The target is a GAF domain-containing protein from Chitinibacteraceae, and the sequence studied may represent a single domain of it. The binding site lies mainly on its helices, where hydrophobic side chains sit among charged and polar ones.

Target sequence: MLSPELPANEIDRIATLQRLQLLDTPPDPVFNELIEYAASALEVPHALISIVDETRQWFKASSLPGMDQTGRDISFCAHAILNPTELMEVEDALLDARFWDNPLVIGEPHIRFYAGAPIVLSNGHAIGTVCVIDTKPHALTEEQAMILRALAQIAAGEIERQYPPEPLAH

Starting design, a minibinder of 72 residues: KITSRKFIKRLFDYALILMKRDPDNPESTPEPISEIIEAIKVLIKSDDEELNEDLKEEFEELEEKFEELKKQ

Co-folded model of the target and the binder:
């Protein structure tokens, strides 16, 4: 398992995330409907909105029962936010040097396929991803990749609308 | 069954917001708006096209507004 690097701008990224006061908020139908549509449109069983915090990934929305967060070290999404302008796709995690022995691959939910589009806020920081997973190898069509990126843009806008950043102390 | 309709409308709203932003804002550039417009095309067709037929007219109006913006 390869632990993810930190983004070059991590201090500012975390400050942005904290100002939203998004973490640990209750479920919201808008985000739950978004991931349900993502899974259907991309023809995969599971979708999530994963927020990459300092030491964890926390799920604002998840179709995986009983899983609210994981450590950041095992997060696929923590790798995806390193390239905020790109969709990250792993067609088969067992064939990827980063993930073949990852706890989410060798244990529940037995990830084989992952695709994640970074959620990039208006200030340019990626706070997480809209992502999809499958227990079978898979590849997105170009159309499906465009849909996933569009849903990440919707998530970014909706996050900023519902969680407008508070001014920083000092 | 969840359809693309509400997400198309959210993309409309986001595109209009970006079109009104300061030209010095990186997100006001045509490329992010272009990507949203292409995503709307894909979403209009992803369900049953008949379900989204009225949104096609609104989308044509959005495309015209974007073309006018590019001339500035």

All structures and changes in binding described here come from computation, not measurement. Each step makes one or more swaps in the binder and compares the variant with the reference, the best design up to that point.

## Step 1: Lys6 and Leu69

In p.Lys6Asn/p.Leu69Thr, Lys6 of the first helix starts in a salt bridge with target Glu33, while Leu69 of the third has no steady target contact. The modeled complex suggests that the pair loosens binding. The variant cannot be placed confidently on the target. Losing the charge pair may matter, but an effect of Thr69 on the fold cannot be excluded.

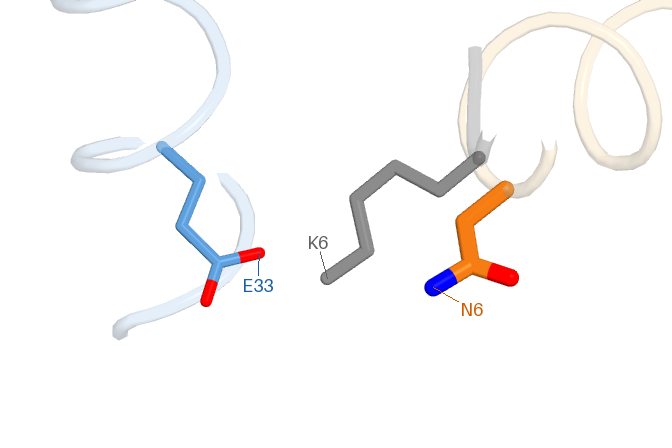
The p.Lys6Asn swap beside target Glu33, with the old side chain gray, the new one orange and target residues blue. Only one of the repeated predictions is pictured each time, with dashes for its possible hydrogen bonds; the text counts only contacts that most of the models share.

## Step 2: Ser4 and Ser34

The variant p.Ser4Leu/p.Ser34Gly replaces a loop serine resting on target Tyr37 and a second-helix serine with no regular partner. It is expected to leave the strength of the complex about unchanged. Leu4 still meets Tyr37, but binder Ile2 and Leu43 lose that ring. Leu43 gains target Ala150 and binder Arg10 packs against target Glu158, so gains and losses may cancel. The starting design remains the reference.

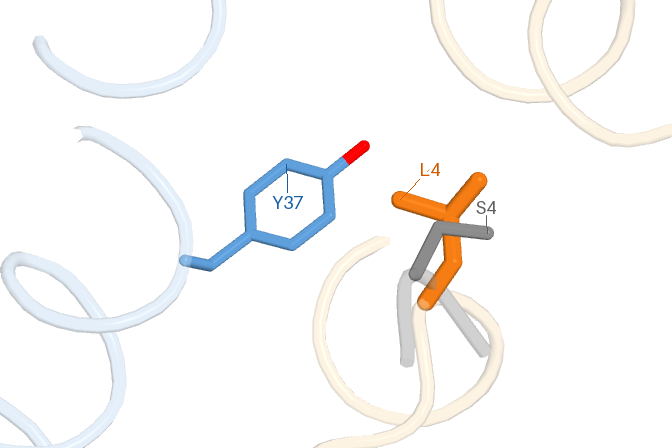
The p.Ser4Leu swap beside target Tyr37.

## Step 3: Thr3 and Leu11

Before p.Thr3Leu/p.Leu11Ala, loop residue Thr3 only grazes target Tyr37, and Leu11 in the first helix lies against target Ile154. Predicted binding strength seems higher than for the reference, and both swaps are carried forward.

The binder shifts: Leu3 packs on Tyr37 as binder Ile2 and Leu43 leave it, and Ala11 just brushes Ile154. Binder Tyr14 gains target Gly157 and a hydrogen bond to target Glu160. Leucine plausibly covers the aromatic ring better while alanine lets the helix resettle, though their contributions cannot be separated.

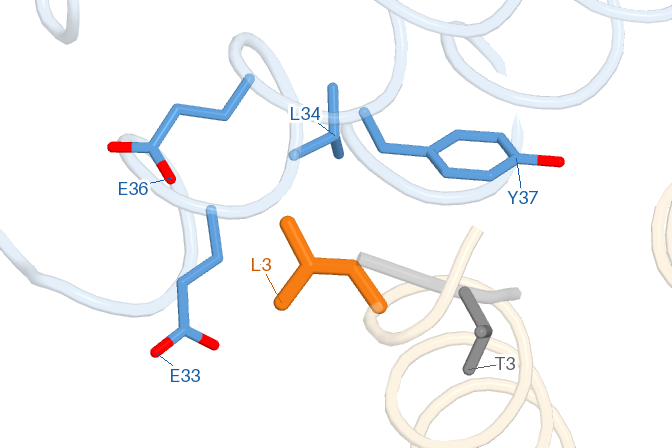
The p.Thr3Leu swap near target Glu33 and Tyr37, with the old binder laid onto the new pose.

## Step 4: Leu3 and Ala39

The pair p.Leu3Ser/p.Ala39Thr alters the leucine on target Tyr37 and a second-helix alanine nestled against target Ala150, Gln153 and Ile154. The prediction is a large setback, and no reliable pose emerges. Serine gives up hydrophobic surface, while branched threonine may crowd a tight space; either could be responsible.

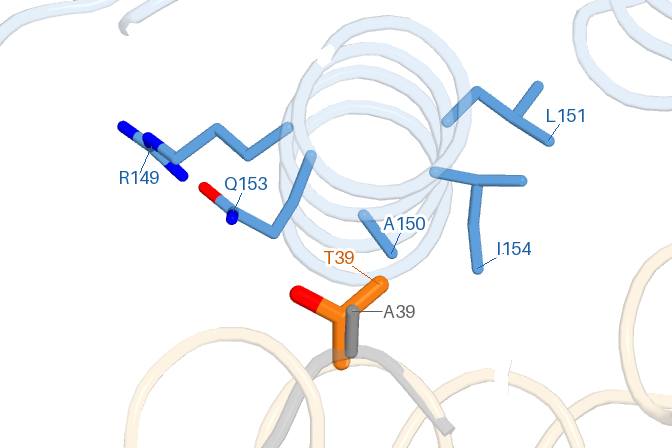
The p.Ala39Thr swap near target Ala150, Gln153 and Ile154, with the variant laid onto the earlier pose.

## Step 5: Ser4

The single swap p.Ser4Asn concerns a loop residue that now has no stable contact with the target. According to the model, it loosens binding. Asn4 does reach target Tyr37, so the contacts do not explain the decline, and an added contact need not be a benefit.

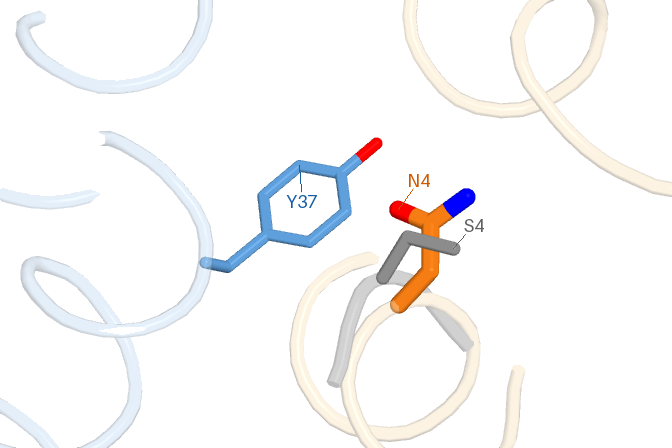
The p.Ser4Asn swap beside target Tyr37.

## Step 6: Ser4 and Ala39

In p.Ser4Gln/p.Ala39Met, the same unengaged serine changes along with the alanine facing target Ala150, Gln153 and Ile154. These swaps are expected to weaken the complex, and the binder's placement becomes uncertain. Methionine may be too long for the space that alanine occupies, although Gln4 could also contribute.

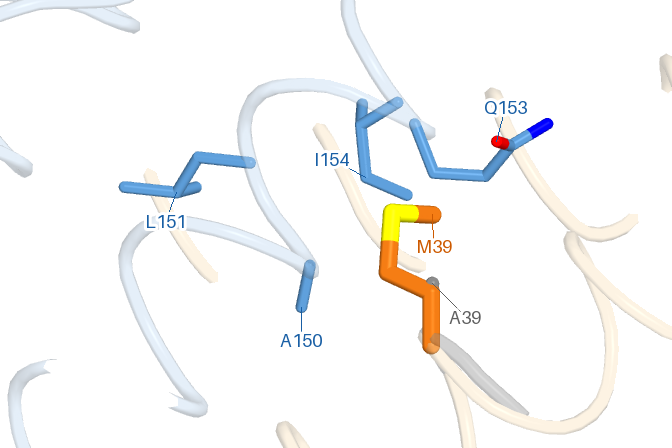
The p.Ala39Met swap near target Ala150, Gln153 and Ile154, with the variant laid onto the earlier pose.

## Step 7: Glu35

The swap p.Glu35Gly removes a second-helix side chain that leans on target Gln153. Modeled binding appears weaker than for the reference. Gly35 hardly reaches Gln153, and binder Ile36 loses target Ile154, although binder Ala11 and Leu43 gain packing. Glycine probably costs both contact surface and helix stability.

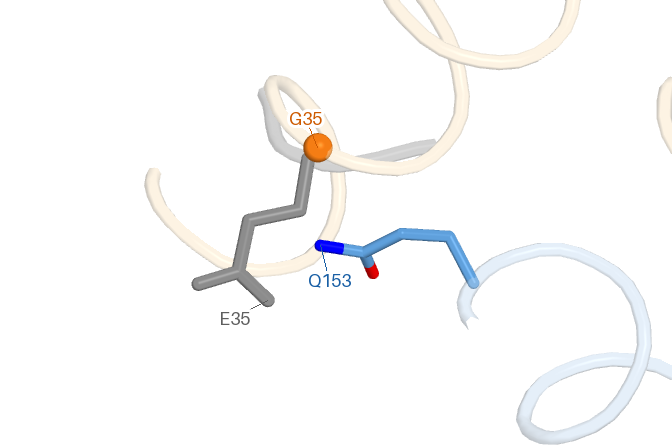
The p.Glu35Gly swap beside target Gln153.

## Step 8: Arg10

Arg10, replaced in p.Arg10Phe, projects from the first helix, touches target Val30 and forms a salt bridge with target Glu158, close to the like charge of target Arg161. The swap is predicted to be a major setback, leaving no trustworthy pose. The salt bridge seems to outweigh any repulsion, and a rigid, uncharged ring may fit this polar patch poorly.

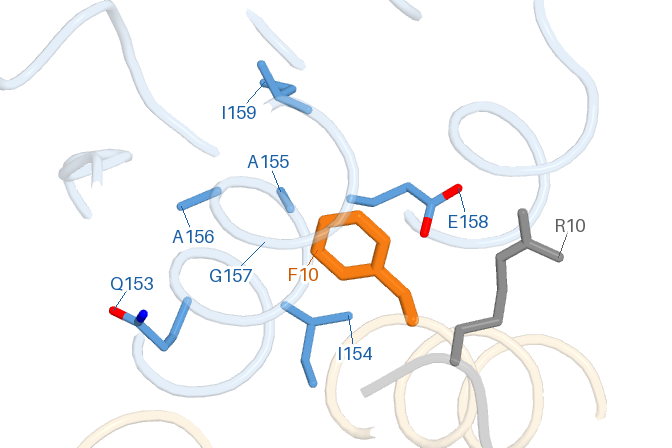
The p.Arg10Phe swap near target Ile154, Gly157 and Glu158, with the variant laid onto the earlier pose.

## Step 9: Asp47

With p.Asp47Glu, a loop residue in marginal contact with target Tyr37 becomes longer. The modeled complex suggests essentially no change in binding. Glu47 forms a hydrogen bond to Tyr37, but such a bond may do little more than replace one to water. The reference is retained.

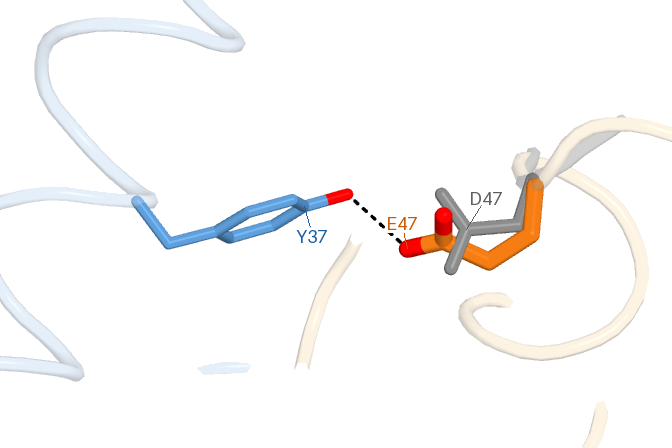
The p.Asp47Glu swap beside target Tyr37.

## Step 10: Lys6

The swap p.Lys6Gln revisits a first-helix lysine that, in the current reference, no longer holds a steady target contact. It is expected to strengthen the complex greatly and is carried forward.

Gln6 hydrogen-bonds to target Glu33, and binder Ile2 settles on target Glu33 and Tyr37. Meanwhile binder Leu3 leaves Tyr37, and Tyr14 stops packing on target Glu160. Glutamine may have a suitable reach for Glu33. The shorter asparagine of step 1 is an imperfect comparison, since it displaced a working salt bridge and came with another swap.

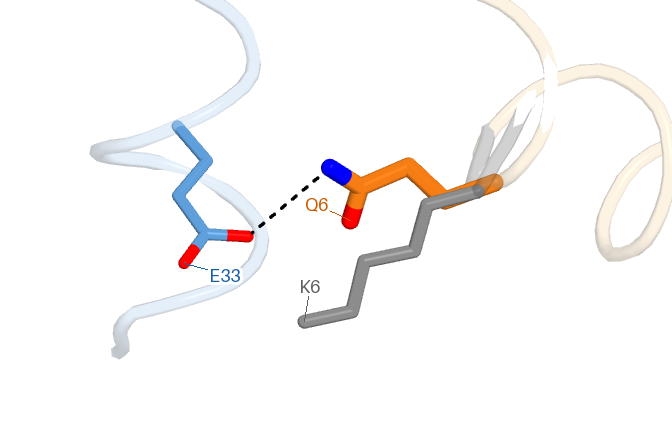
The p.Lys6Gln swap beside target Glu33.

## Step 11: Ser4 and Pro32

Ahead of p.Ser4Tyr/p.Pro32Leu, Ser4 again lies against target Tyr37, and Pro32 in the second helix touches target Ser122. Predicted binding strength falls far below that of the reference, and no pose can be assigned with confidence. Added bulk at either position might obstruct docking, but the cause is unresolved.

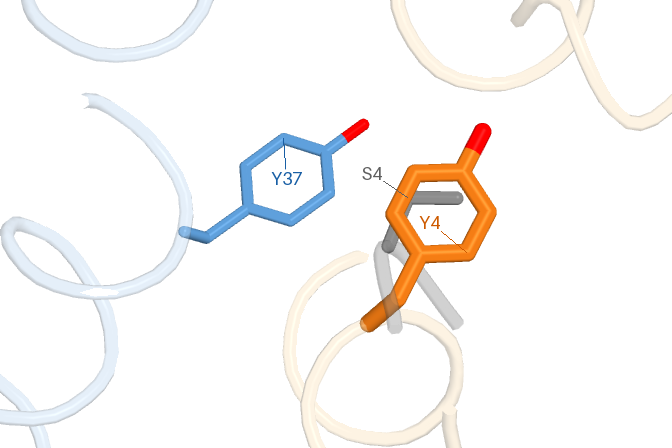
The p.Ser4Tyr swap beside target Tyr37, with the variant laid onto the earlier pose.

## Step 12: Pro32 and Ile36

The pair p.Pro32Asn/p.Ile36Leu changes the proline on target Ser122 and a second-helix isoleucine against target Gln153 and Ile154. Computationally it is likely an improvement, and it becomes the reference.

The pose moves, giving Asn32 a backbone hydrogen bond with Gln153 and seating Leu36 on target Ala150 and Ile154. Binder Lys1 gains a backbone hydrogen bond with target Ser40, and Leu3 takes over from Ile2 on target Glu33 and Tyr37. Leucine may fit this hydrophobic patch better, though neither swap is tested alone. Proline itself is evidently dispensable here.

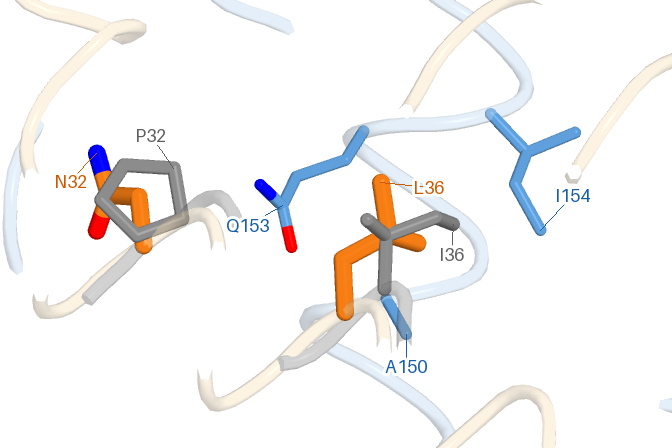
The p.Pro32Asn/p.Ile36Leu swaps near target Ala150, Gln153 and Ile154, with the old binder laid onto the new pose.

## Step 13: Phe7

The swap p.Phe7Met replaces a first-helix ring surrounded by target Val30, Glu33, Leu34, Leu151 and Ile154. The model indicates about the same binding as before, so phenylalanine stays. Met7 keeps only Val30 and Glu33, and the contacts do not explain why this costs so little.

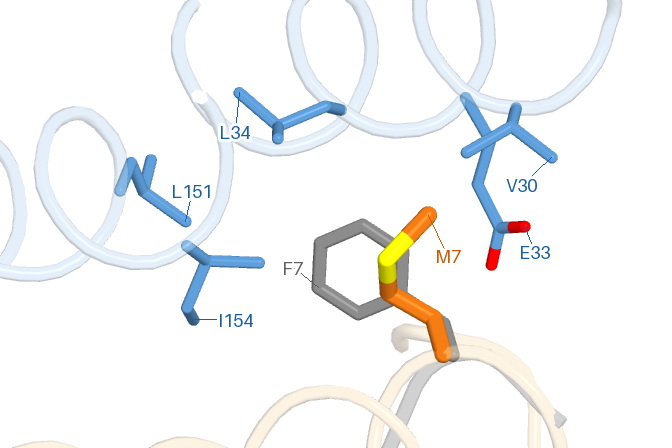
The p.Phe7Met swap among target Val30, Glu33, Leu34, Leu151 and Ile154.

## Step 14: Ala39 and Leu43

In p.Ala39Lys/p.Leu43Ile, both positions lie on the second helix, with Ala39 now against target Met146 and Leu43 against target Tyr37. The pair is expected to weaken the complex severely, and no dependable pose is found. Lysine would bring length and charge to a largely hydrophobic surface, though the altered branching of Ile43 may also matter.

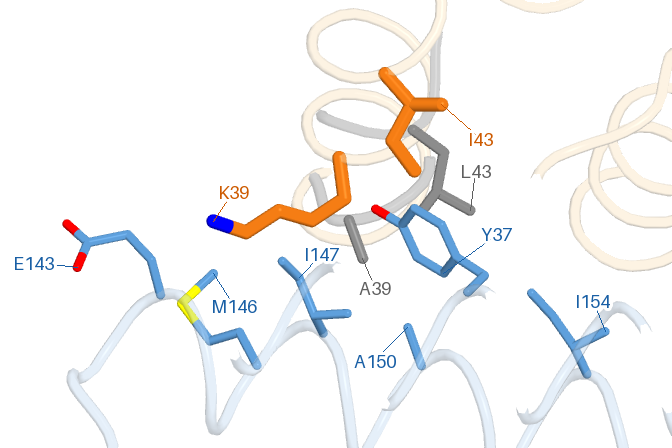
The p.Ala39Lys/p.Leu43Ile swaps near target Tyr37, Met146 and Ile147.

## Step 15: Tyr14 and Val42

The variant p.Tyr14Arg/p.Val42Ile replaces a first-helix tyrosine on target Gln153 and Gly157 and a second-helix valine on target Glu143 and Ile147. Its computed binding strength seems higher than that of the reference, and both swaps are kept.

Arg14 hydrogen-bonds to the side chain and backbone of Gln153 while packing along that residue, target Ile154 and Gly157; Ile42 retains only Glu143. Binder Glu27 also bonds to Gln153, while the backbone bonds of Lys1 and Asn32 disappear. Arginine's long stem and hydrogen-bond donors plausibly suit this mixed surface, but Ile42 may share the credit.

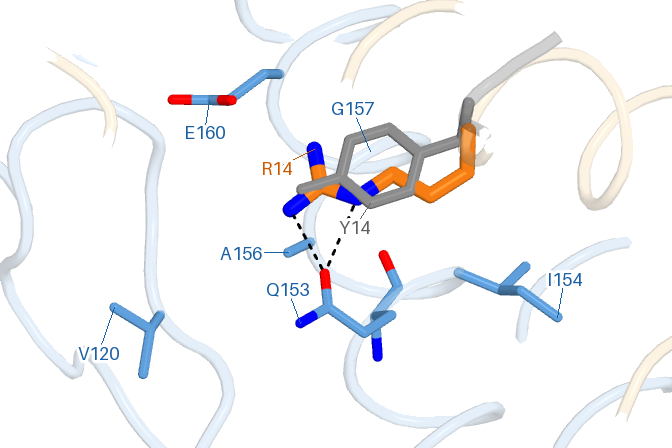
The p.Tyr14Arg swap near target Gln153, Ile154 and Gly157.

## The resulting design and its interface

The best design overall carries p.Thr3Leu/p.Lys6Gln/p.Leu11Ala/p.Tyr14Arg/p.Pro32Asn/p.Ile36Leu/p.Val42Ile. It is predicted to bind far better than the starting design, with a confidently modeled interface.

Final sequence: KILSRQFIKRAFDRALILMKRDPDNPESTPENISELIEAIKILIKSDDEELNEDLKEEFEELEEKFEELKKQ

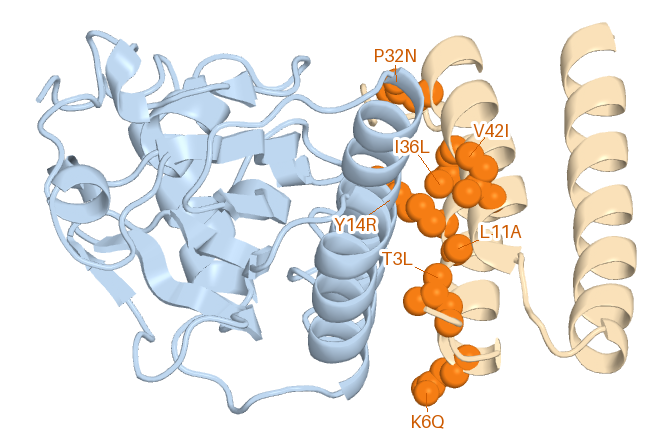
The whole final complex, with the target pale blue, the binder pale orange and side chains that differ from the start as orange spheres.

The predictions favor hydrophobic cover for two target patches: binder Leu3 and Leu43 on Tyr37, and binder Phe7, Ala11 and Leu36 around Ile154. Methionine is tolerated at position 7. Around these patches they favor long polar side chains, with binder Arg10 paired to target Glu158, Glu35 to target Arg149, and Arg14 and Glu27 bonded to target Gln153. Glutamine at position 6 gives a large predicted gain, although its bond to target Glu33 does not persist in the final model, where binder Ser4 bonds to that residue.

The predictions disfavor phenylalanine at binder position 10 and glycine at 35, and no replacement of Ser4 helps. Position 39 seems best kept small, since every larger residue there belongs to a poorer variant, though always alongside another swap.